# Editing an antibody against a YgiT-type zinc finger protein

The target, a bacterial YgiT-type zinc finger domain-containing protein: MLCDICGSEGVKVRQITRTYGKGKDLLVIENIPVITCTHCGESYLTAETLHRIQQIKTNRKNLAVERPVEVASFGS

The starting antibody Fv: VH: QITLKESGPTLVKPTQTLTLTCTFSGFSADLKAFILSWIRQPPGKALEWLASIYYNDKLENNPSLKSRLTVTKDTSKNQVVLTMTNMDPVDTATYYCARVKVTASESYSFQVWGQGTLVTVSS VL: DIQMTQSPSSLSTSVGDRVTITCRASQGISDYLAWYQQKPGKAPKLLIYAASNLMSGVASRFSGSGSGTDFTFTISSLQPEDVATYFCQQSLGGTFTFGQGTKLEIK

Backbone model:
Amino acid sequence: MLCDICGSEGVKVRQITRTYGKGKDLLVIENIPVITCTHCGESYLTAETLHRIQQIKTNRKNLAVERPVEVASFGS
Amino acid sequence: QITLKESGPTLVKPTQTLTLTCTFSGFSADLKAFILSWIRQPPGKALEWLASIYYNDKLENNPSLKSRLTVTKDTSKNQVVLTMTNMDPVDTATYYCARVKVTASESYSFQVWGQGTLVTVSS
Amino acid sequence: DIQMTQSPSSLSTSVGDRVTITCRASQGISDYLAWYQQKPGKAPKLLIYAASNLMSGVASRFSGSGSGTDFTFTISSLQPEDVATYFCQQSLGGTFTFGQGTKLEIK
Repeated sequence: MLCDICGSEGVKVRQITRTYGKGKDLLVIENIPVITCTHCGESYLTAETLHRIQQIKTNRKNLAVERPVEVASFGS
Repeated sequence: QITLKESGPTLVKPTQTLTLTCTFSGFSADLKAFILSWIRQPPGKALEWLASIYYNDKLENNPSLKSRLTVTKDTSKNQVVLTMTNMDPVDTATYYCARVKVTASESYSFQVWGQGTLVTVSS
Repeated sequence: DIQMTQSPSSLSTSVGDRVTITCRASQGISDYLAWYQQKPGKAPKLLIYAASNLMSGVASRFSGSGSGTDFTFTISSLQPEDVATYFCQQSLGGTFTFGQGTKLEIK
């Protein structure tokens, strides 16, 4: 697989977690696959990953589970 | 080296349909991160995004122009084609195609641009 | 639709001066902002992505900062080759709008 940024071989896939929104509308998406190039160091997402993230955002009632989350303010 | 070049007519009459072709090299439309966009710039004015096409042929369009735009991709020819119907003098602009970069944080930017082609819409 | 308002619309200053250009988004866009340089008759060139990340090969005198609604683009010491129009671009939600541009000249 070639890097979309520099054209070199040697890309790796790593998983990340991202949060979207805030408060009662907070959504957490885990295990997002990110492509990272070992040559130039750039990281990017595939179109399928971008579309899956959007699918989860628009259908979160069916695709996400509710879990309690501890929230702390840095200023406390 | 990544390059893009726009081609098509430079003069179009009002009500006619514009067809522009973006020919690219140095990357494949089969790449799962492939995204290519059309952007225009009226003389002396701001850039306006028109549409984006993904490797899997999914389209995202500027909502204000959606009914007038068609974008198709021919992976074997390394080409993306914009069709825009019912041209009007206000559509006079330089039309660019651009390769999109999407970061791991989902920030989109236009990494590499074609040289642009000026399309004039006049009687 | 997210509106991007740039300030100033034009700026004339001297070689070596610090240049500051701002963009304000009509709603929060996190760090989903890019900055472009465009010289007359040329396509835009991407300078900064994700608000503050400098593209490879772009001079270190260029920088960006900000998050949310207010963003700043800075040239630490203006050079003659920096005469251009500069645009911001937002990318929240996969749609894109551009600022109207700031024309930078040397007096």

The site spans target loops (including Asp4 and Ile5), strands (Arg18, Tyr20, Val34, Glu42 to Leu45) and a helical stretch from Ala47 to Lys57. Antibody residues are marked VH or VL and numbered sequentially along each chain; unmarked residues belong to the target.

All structures and outcomes here are predictions, so experiments might tell a different story. Each variant is compared with the reference, the best design so far.

1. Problem: VH Ala33 rests against Asp4 and Tyr44. What does changing VH alanine 33 to phenylalanine do? Solution: Predicted affinity decreases. The variant cannot be placed reliably, but the ring is probably too large for this spot.

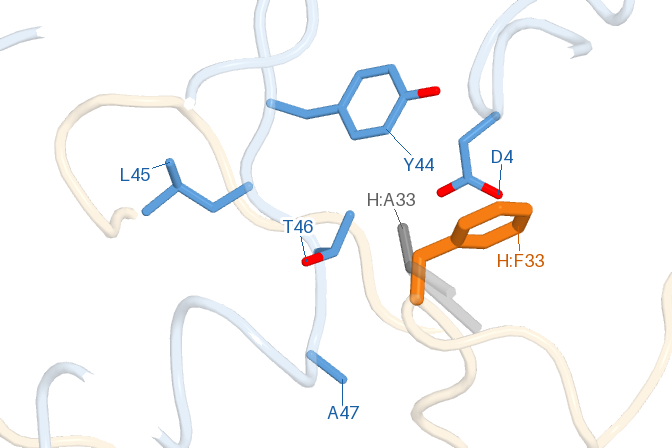
VH alanine 33 (gray) to phenylalanine (orange), with target residues including Asp4 and Tyr44 in blue. In every panel, a dashed line is a polar contact in that particular model; some don't hold up in repeat predictions, and the text doesn't count them.

2. Problem: VH Glu106 forms a salt bridge with Arg18, hydrogen-bonds to Tyr20 and lies against Ile53. How does VH glutamate 106 to methionine fare? Solution: Predicted binding is weaker, and the pose is uncertain. Methionine offers nonpolar surface but lacks the carboxylate that Arg18 and Tyr20 likely favor.

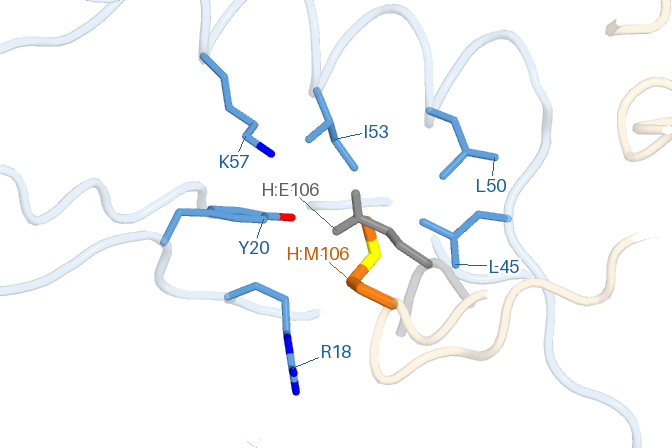
VH glutamate 106 to methionine, with target Arg18, Tyr20 and Ile53.

3. Problem: What about VH glutamate 106 to lysine, reversing the charge that pairs with Arg18? Solution: Predicted affinity decreases sharply. No dependable structure emerges, though repulsion from Arg18 and nearby Lys57 would explain a greater cost than methionine's.

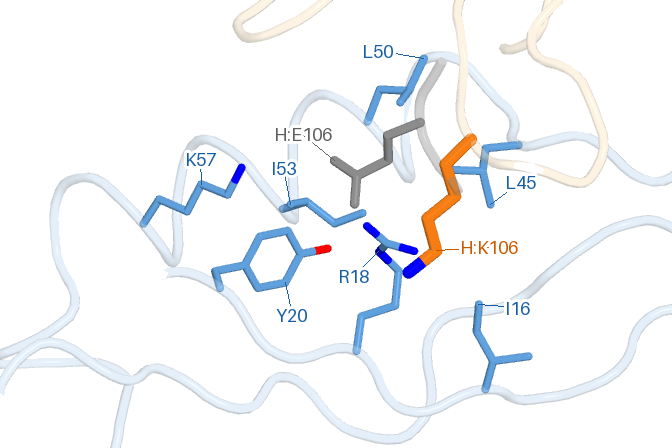
VH glutamate 106 to lysine, overlaid on the reference pose, with target Arg18, Tyr20 and Lys57.

4. Problem: VH Ser105 hydrogen-bonds to Arg18 through its backbone. Does VH serine 105 to isoleucine matter? Solution: Predicted binding is about the same, so the reference stays. The bond survives, as expected of one that needs no particular side chain, although VH Lys32 and VH Tyr55 lose their polar links to Glu48.

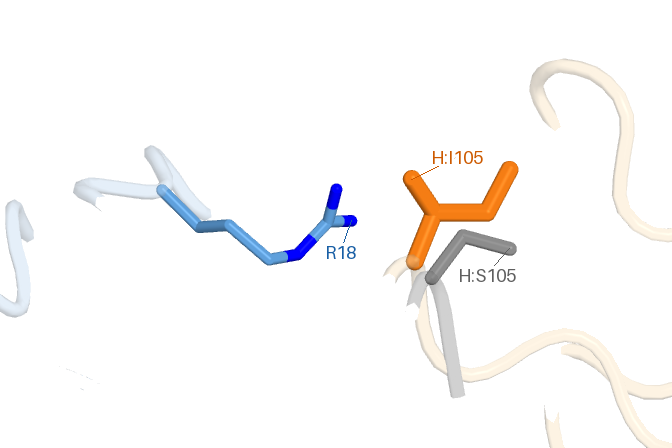
VH serine 105 to isoleucine, with target Arg18.

5. Problem: VH Tyr55 sits against Ala47 and Glu48, hydrogen-bonding to the latter. What follows from VH tyrosine 55 to threonine? Solution: The variant is superior by the score and becomes the reference. Threonine only grazes Ala47, and the salt bridge from VH Lys32 to Glu48 disappears, so the contacts do not explain the gain.

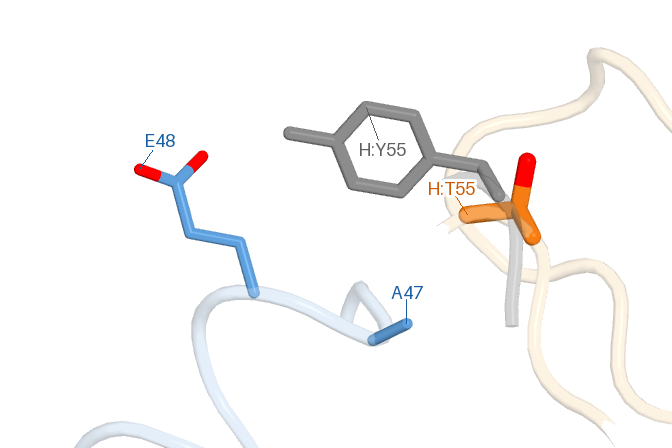
VH tyrosine 55 to threonine, with target Ala47 and Glu48.

6. Problem: VL Met55 has no consistent contact with the target. What does VL methionine 55 to phenylalanine change? Solution: Predicted affinity is essentially unchanged, and the edit is set aside. The ring finds no lasting partner in this variant either.

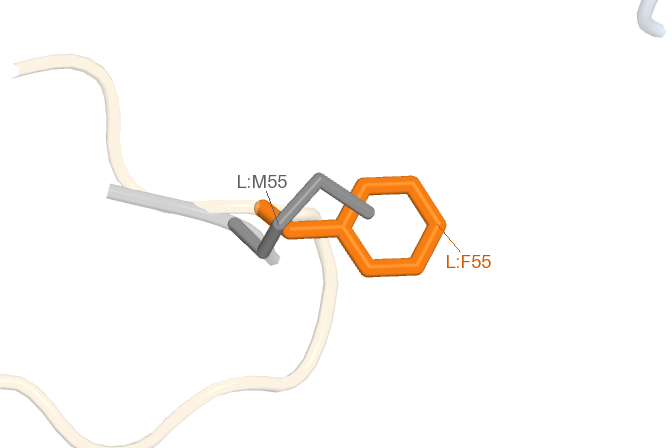
VL methionine 55 to phenylalanine, with no target residue near enough to draw.

7. Problem: VH Arg99 hydrogen-bonds to the backbone of Asp4. What is the effect of VH arginine 99 to asparagine? Solution: The edit is predicted to destabilize the complex. The new contacts are uncertain, but asparagine may be too short to reach Asp4, and it gives up a complementary charge.

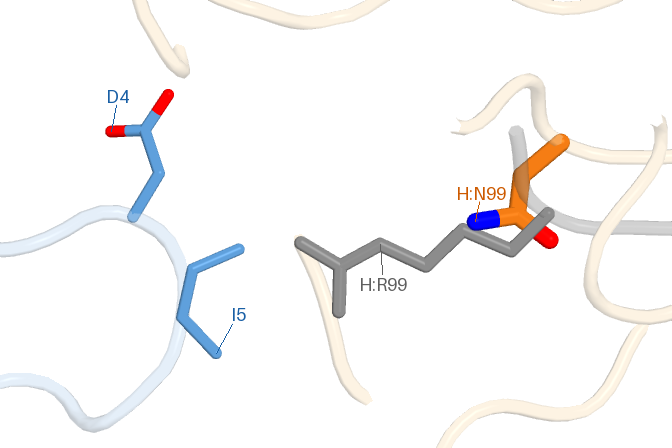
VH arginine 99 to asparagine, with target Asp4 and Ile5.

8. Problem: VH Ala33 touches Asp4 and Tyr44, VH Ala104 touches Val34 and Ser43, and VL Met55 lacks a regular partner. How do VH alanine 33 to serine, VH alanine 104 to proline and VL methionine 55 to phenylalanine work together? Solution: Predicted binding is stronger, and all three carry forward. Serine adds a hydrogen bond to Asp4, proline keeps alanine's contacts while perhaps stiffening the loop, and phenylalanine remains unengaged. The VL edit was neutral alone, which points toward the VH pair without separating them.

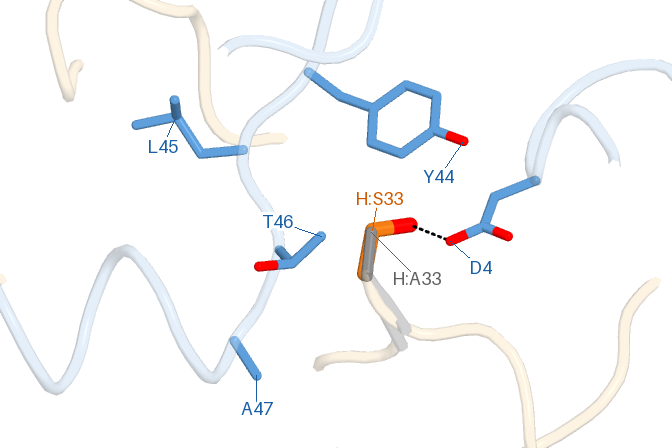
VH alanine 33 to serine, with target Asp4 and Tyr44.

9. Problem: VH Pro104 meets Val34 and Ser43, VH Glu106 pairs with Arg18 and Lys57, and VL Tyr32 hydrogen-bonds to Arg18. What comes of VH proline 104 to phenylalanine, VH glutamate 106 to methionine and VL tyrosine 32 to tryptophan? Solution: The variant is far inferior by the score, with no trustworthy pose. The methionine edit was already unfavorable alone, and the larger rings may add crowding.

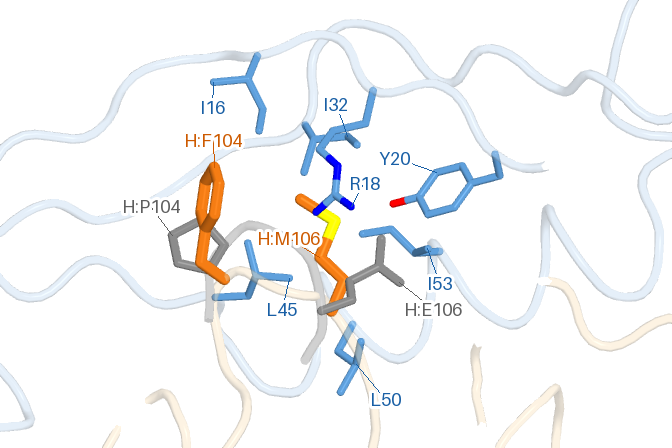
VH glutamate 106 to methionine and VH proline 104 to phenylalanine, with target Ile16, Arg18 and Tyr20.

10. Problem: VH Thr103 just brushes Leu45. How does VH threonine 103 to serine compare? Solution: Predicted affinity increases, giving a new reference. Serine lightly touches Ser43 and Leu45. Elsewhere, VH Ile35 and VH Thr55 settle against Ala47 and VH Arg99 against Asp4, while VH Leu31 and VH Lys32 lose contacts. Removing a methyl group may let the loops seat differently.

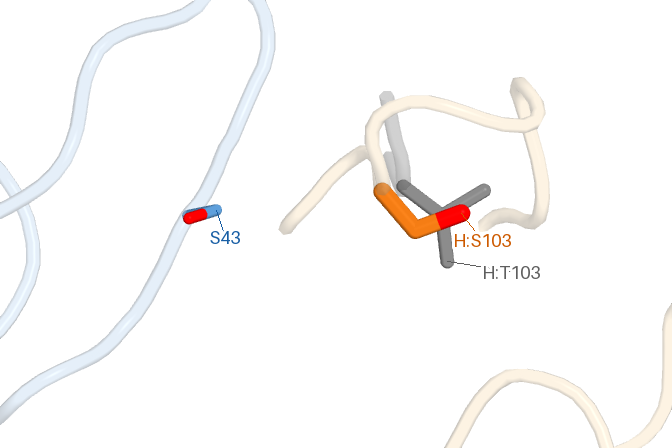
VH threonine 103 to serine, with target Ser43.

11. Problem: VH Val102 shares a backbone hydrogen bond with Leu45 and nestles against Leu45 and Leu50. VH Gln111 skims Asp4 and Ile5, and VL Tyr32 skims Arg18. What happens with VH valine 102 to tryptophan, VH glutamine 111 to leucine and VL tyrosine 32 to leucine? Solution: Predicted binding is much weaker, and the geometry is unresolved. Tryptophan may overfill valine's space, but no single edit can be blamed.

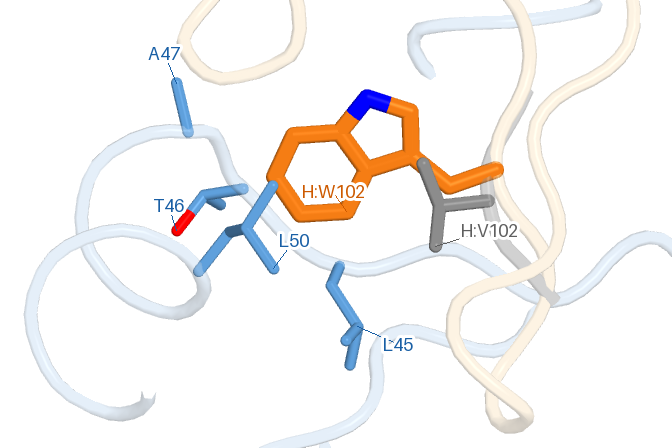
VH valine 102 to tryptophan, with target Leu45 and Leu50.

12. Problem: VH Lys101 forms a salt bridge with Glu42, bonds to the Ser43 backbone and touches Ile5. VH Pro104 meets Val34 and Ser43, while VL Asp31 has no stable contact. What results from VH lysine 101 to leucine, VH proline 104 to alanine and VL aspartate 31 to asparagine? Solution: Together they are predicted to destabilize the complex greatly. Leucine lies against Ile5 and Tyr44, alanine retains only Val34, and asparagine stays unengaged. Losing lysine's polar bonds is a plausible cause, though it is not isolated.

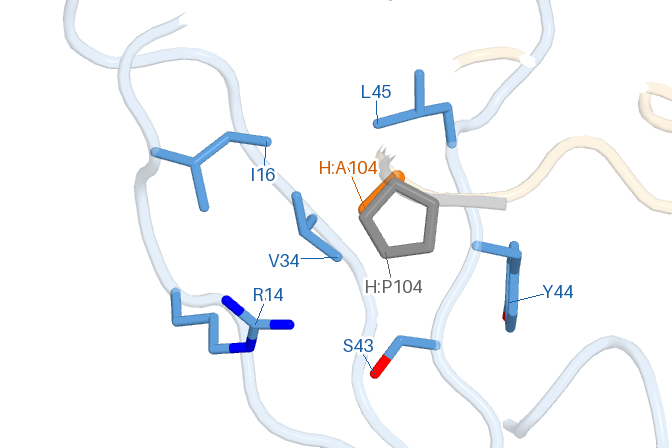
VH proline 104 to alanine, with target Val34 and Ser43.

13. Problem: In the current reference, VL Phe55 leans on Ile5 and Glu42. What does VL phenylalanine 55 to arginine bring? Solution: This variant is inferior by the score. Arginine makes no lasting contact, even with acidic Glu42, and the VH contact changes of variant 10 reverse. A nonpolar side chain seems to suit this position better.

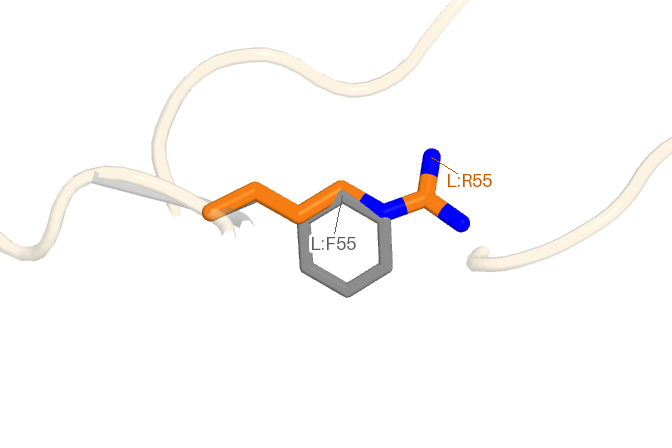
VL phenylalanine 55 to arginine, with the old binder overlaid on the new pose and no target residue close enough to draw.

14. Problem: VH Lys101 engages Ile5, Glu42 and Ser43, the VH Ser105 backbone bonds to Arg18, and VH Glu106 holds Arg18 and Tyr20. How do VH lysine 101 to arginine, VH serine 105 to aspartate and VH glutamate 106 to aspartate fare? Solution: Predicted affinity decreases steeply. VH Arg101 keeps only the Glu42 bridge and VH Asp105 loses the backbone bond, although VH Asp106 bonds with Arg18, Tyr20 and Lys57. The pose shifts and the contact changes of variant 10 again reverse, suggesting that matching charges cannot make up for altered fit.

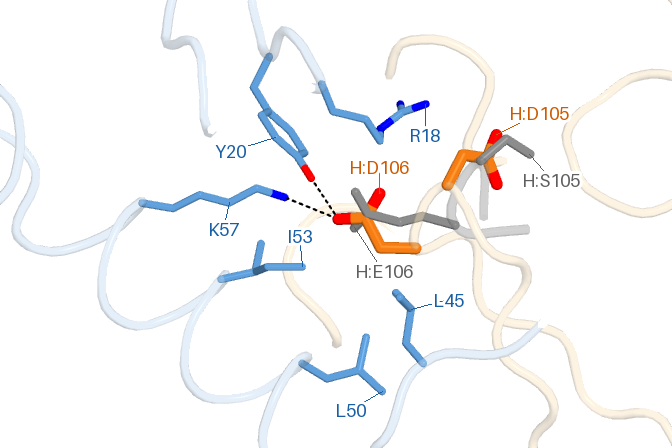
VH glutamate 106 to aspartate and VH serine 105 to aspartate, with target Arg18, Tyr20 and Lys57.

15. Problem: VH Tyr108 makes only glancing contact with Leu50. What is the effect of VH tyrosine 108 to leucine? Solution: The edit is predicted to stabilize the complex and joins the reference. Leucine's own contact is equally faint, but VH Pro104 gains Tyr44, and VH Glu106 gains Ile53 and a salt bridge with Lys57. Some packing on Ile5 and Arg18 is lost. The benefit is probably indirect, through an adjustment of the loop.

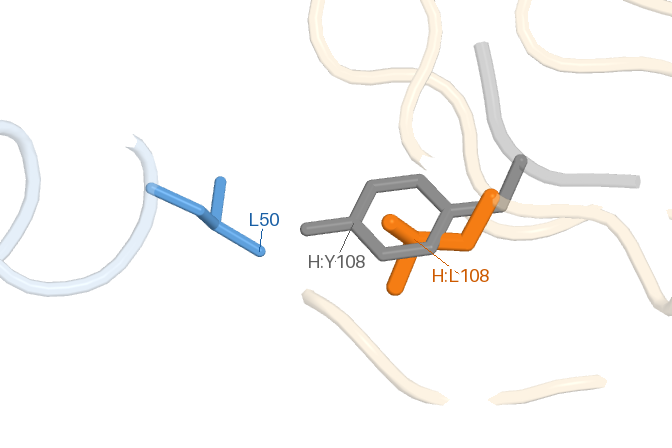
VH tyrosine 108 to leucine, with target Leu50.

16. Problem: VH Lys101 bonds to Glu42 and the Ser43 backbone. What does VH lysine 101 to arginine do alone? Solution: Predicted binding is far weaker. Both bonds persist, but VH Phe27 loses Asp4, Cys6 and Gly7, while VH Leu31 and VH Lys32 regain contacts. Arginine's broader tip may disturb how the antibody sits.

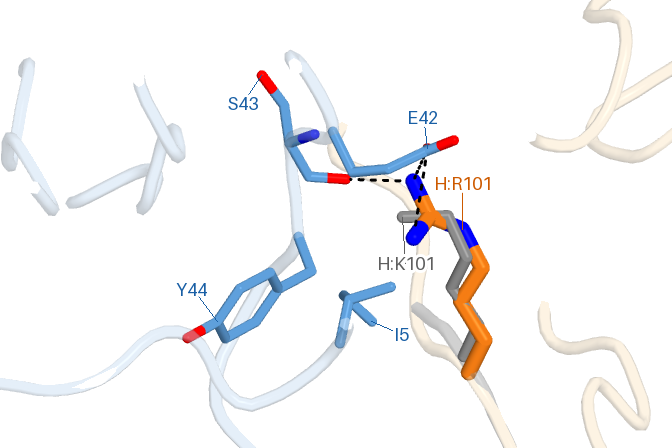
VH lysine 101 to arginine, with target Glu42 and Ser43.

The best design is variant 15, far superior to the start by the score and with a confidently modelled interface. Its VH carries alanine 33 to serine, tyrosine 55 to threonine, threonine 103 to serine, alanine 104 to proline and tyrosine 108 to leucine. Its VL carries methionine 55 to phenylalanine.

Its sequence: VH: QITLKESGPTLVKPTQTLTLTCTFSGFSADLKSFILSWIRQPPGKALEWLASIYTNDKLENNPSLKSRLTVTKDTSKNQVVLTMTNMDPVDTATYYCARVKVSPSESLSFQVWGQGTLVTVSS VL: DIQMTQSPSSLSTSVGDRVTITCRASQGISDYLAWYQQKPGKAPKLLIYAASNLFSGVASRFSGSGSGTDFTFTISSLQPEDVATYFCQQSLGGTFTFGQGTKLEIK

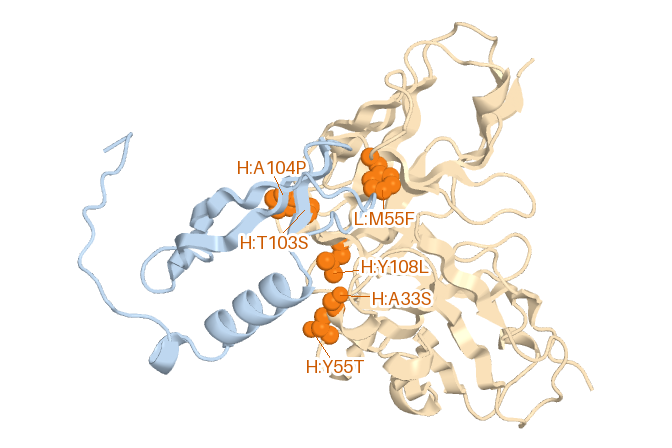
The final complex, with the target pale blue, the antibody pale orange and side chains that differ from the start as orange spheres.

The predictions favor an interface built around the third VH binding loop. It places VH Arg99 at Asp4, VH Lys101 at Glu42, and acidic VH Glu106 among Arg18, Tyr20 and Lys57. Between them, compact nonpolar VH Val102 and VH Pro104 cover Leu45, Leu50 and Val34. Around this core, VH Phe27 lies on the Asp4 to Gly7 loop, and VL Phe55 meets Ile5 and Glu42.

Smaller side chains are preferred at VH 55, 103 and 108, where threonine, serine and leucine each win in the models. The predictions argue against a large ring at VH 33, asparagine at VH 99, losing the negative charge at VH 106 and arginine at VL 55. Bulk at VH 102 and 104 is suspect, though tested only alongside other edits. At VH 101 they favor lysine specifically, since even arginine, with the same charge, is a poor substitute.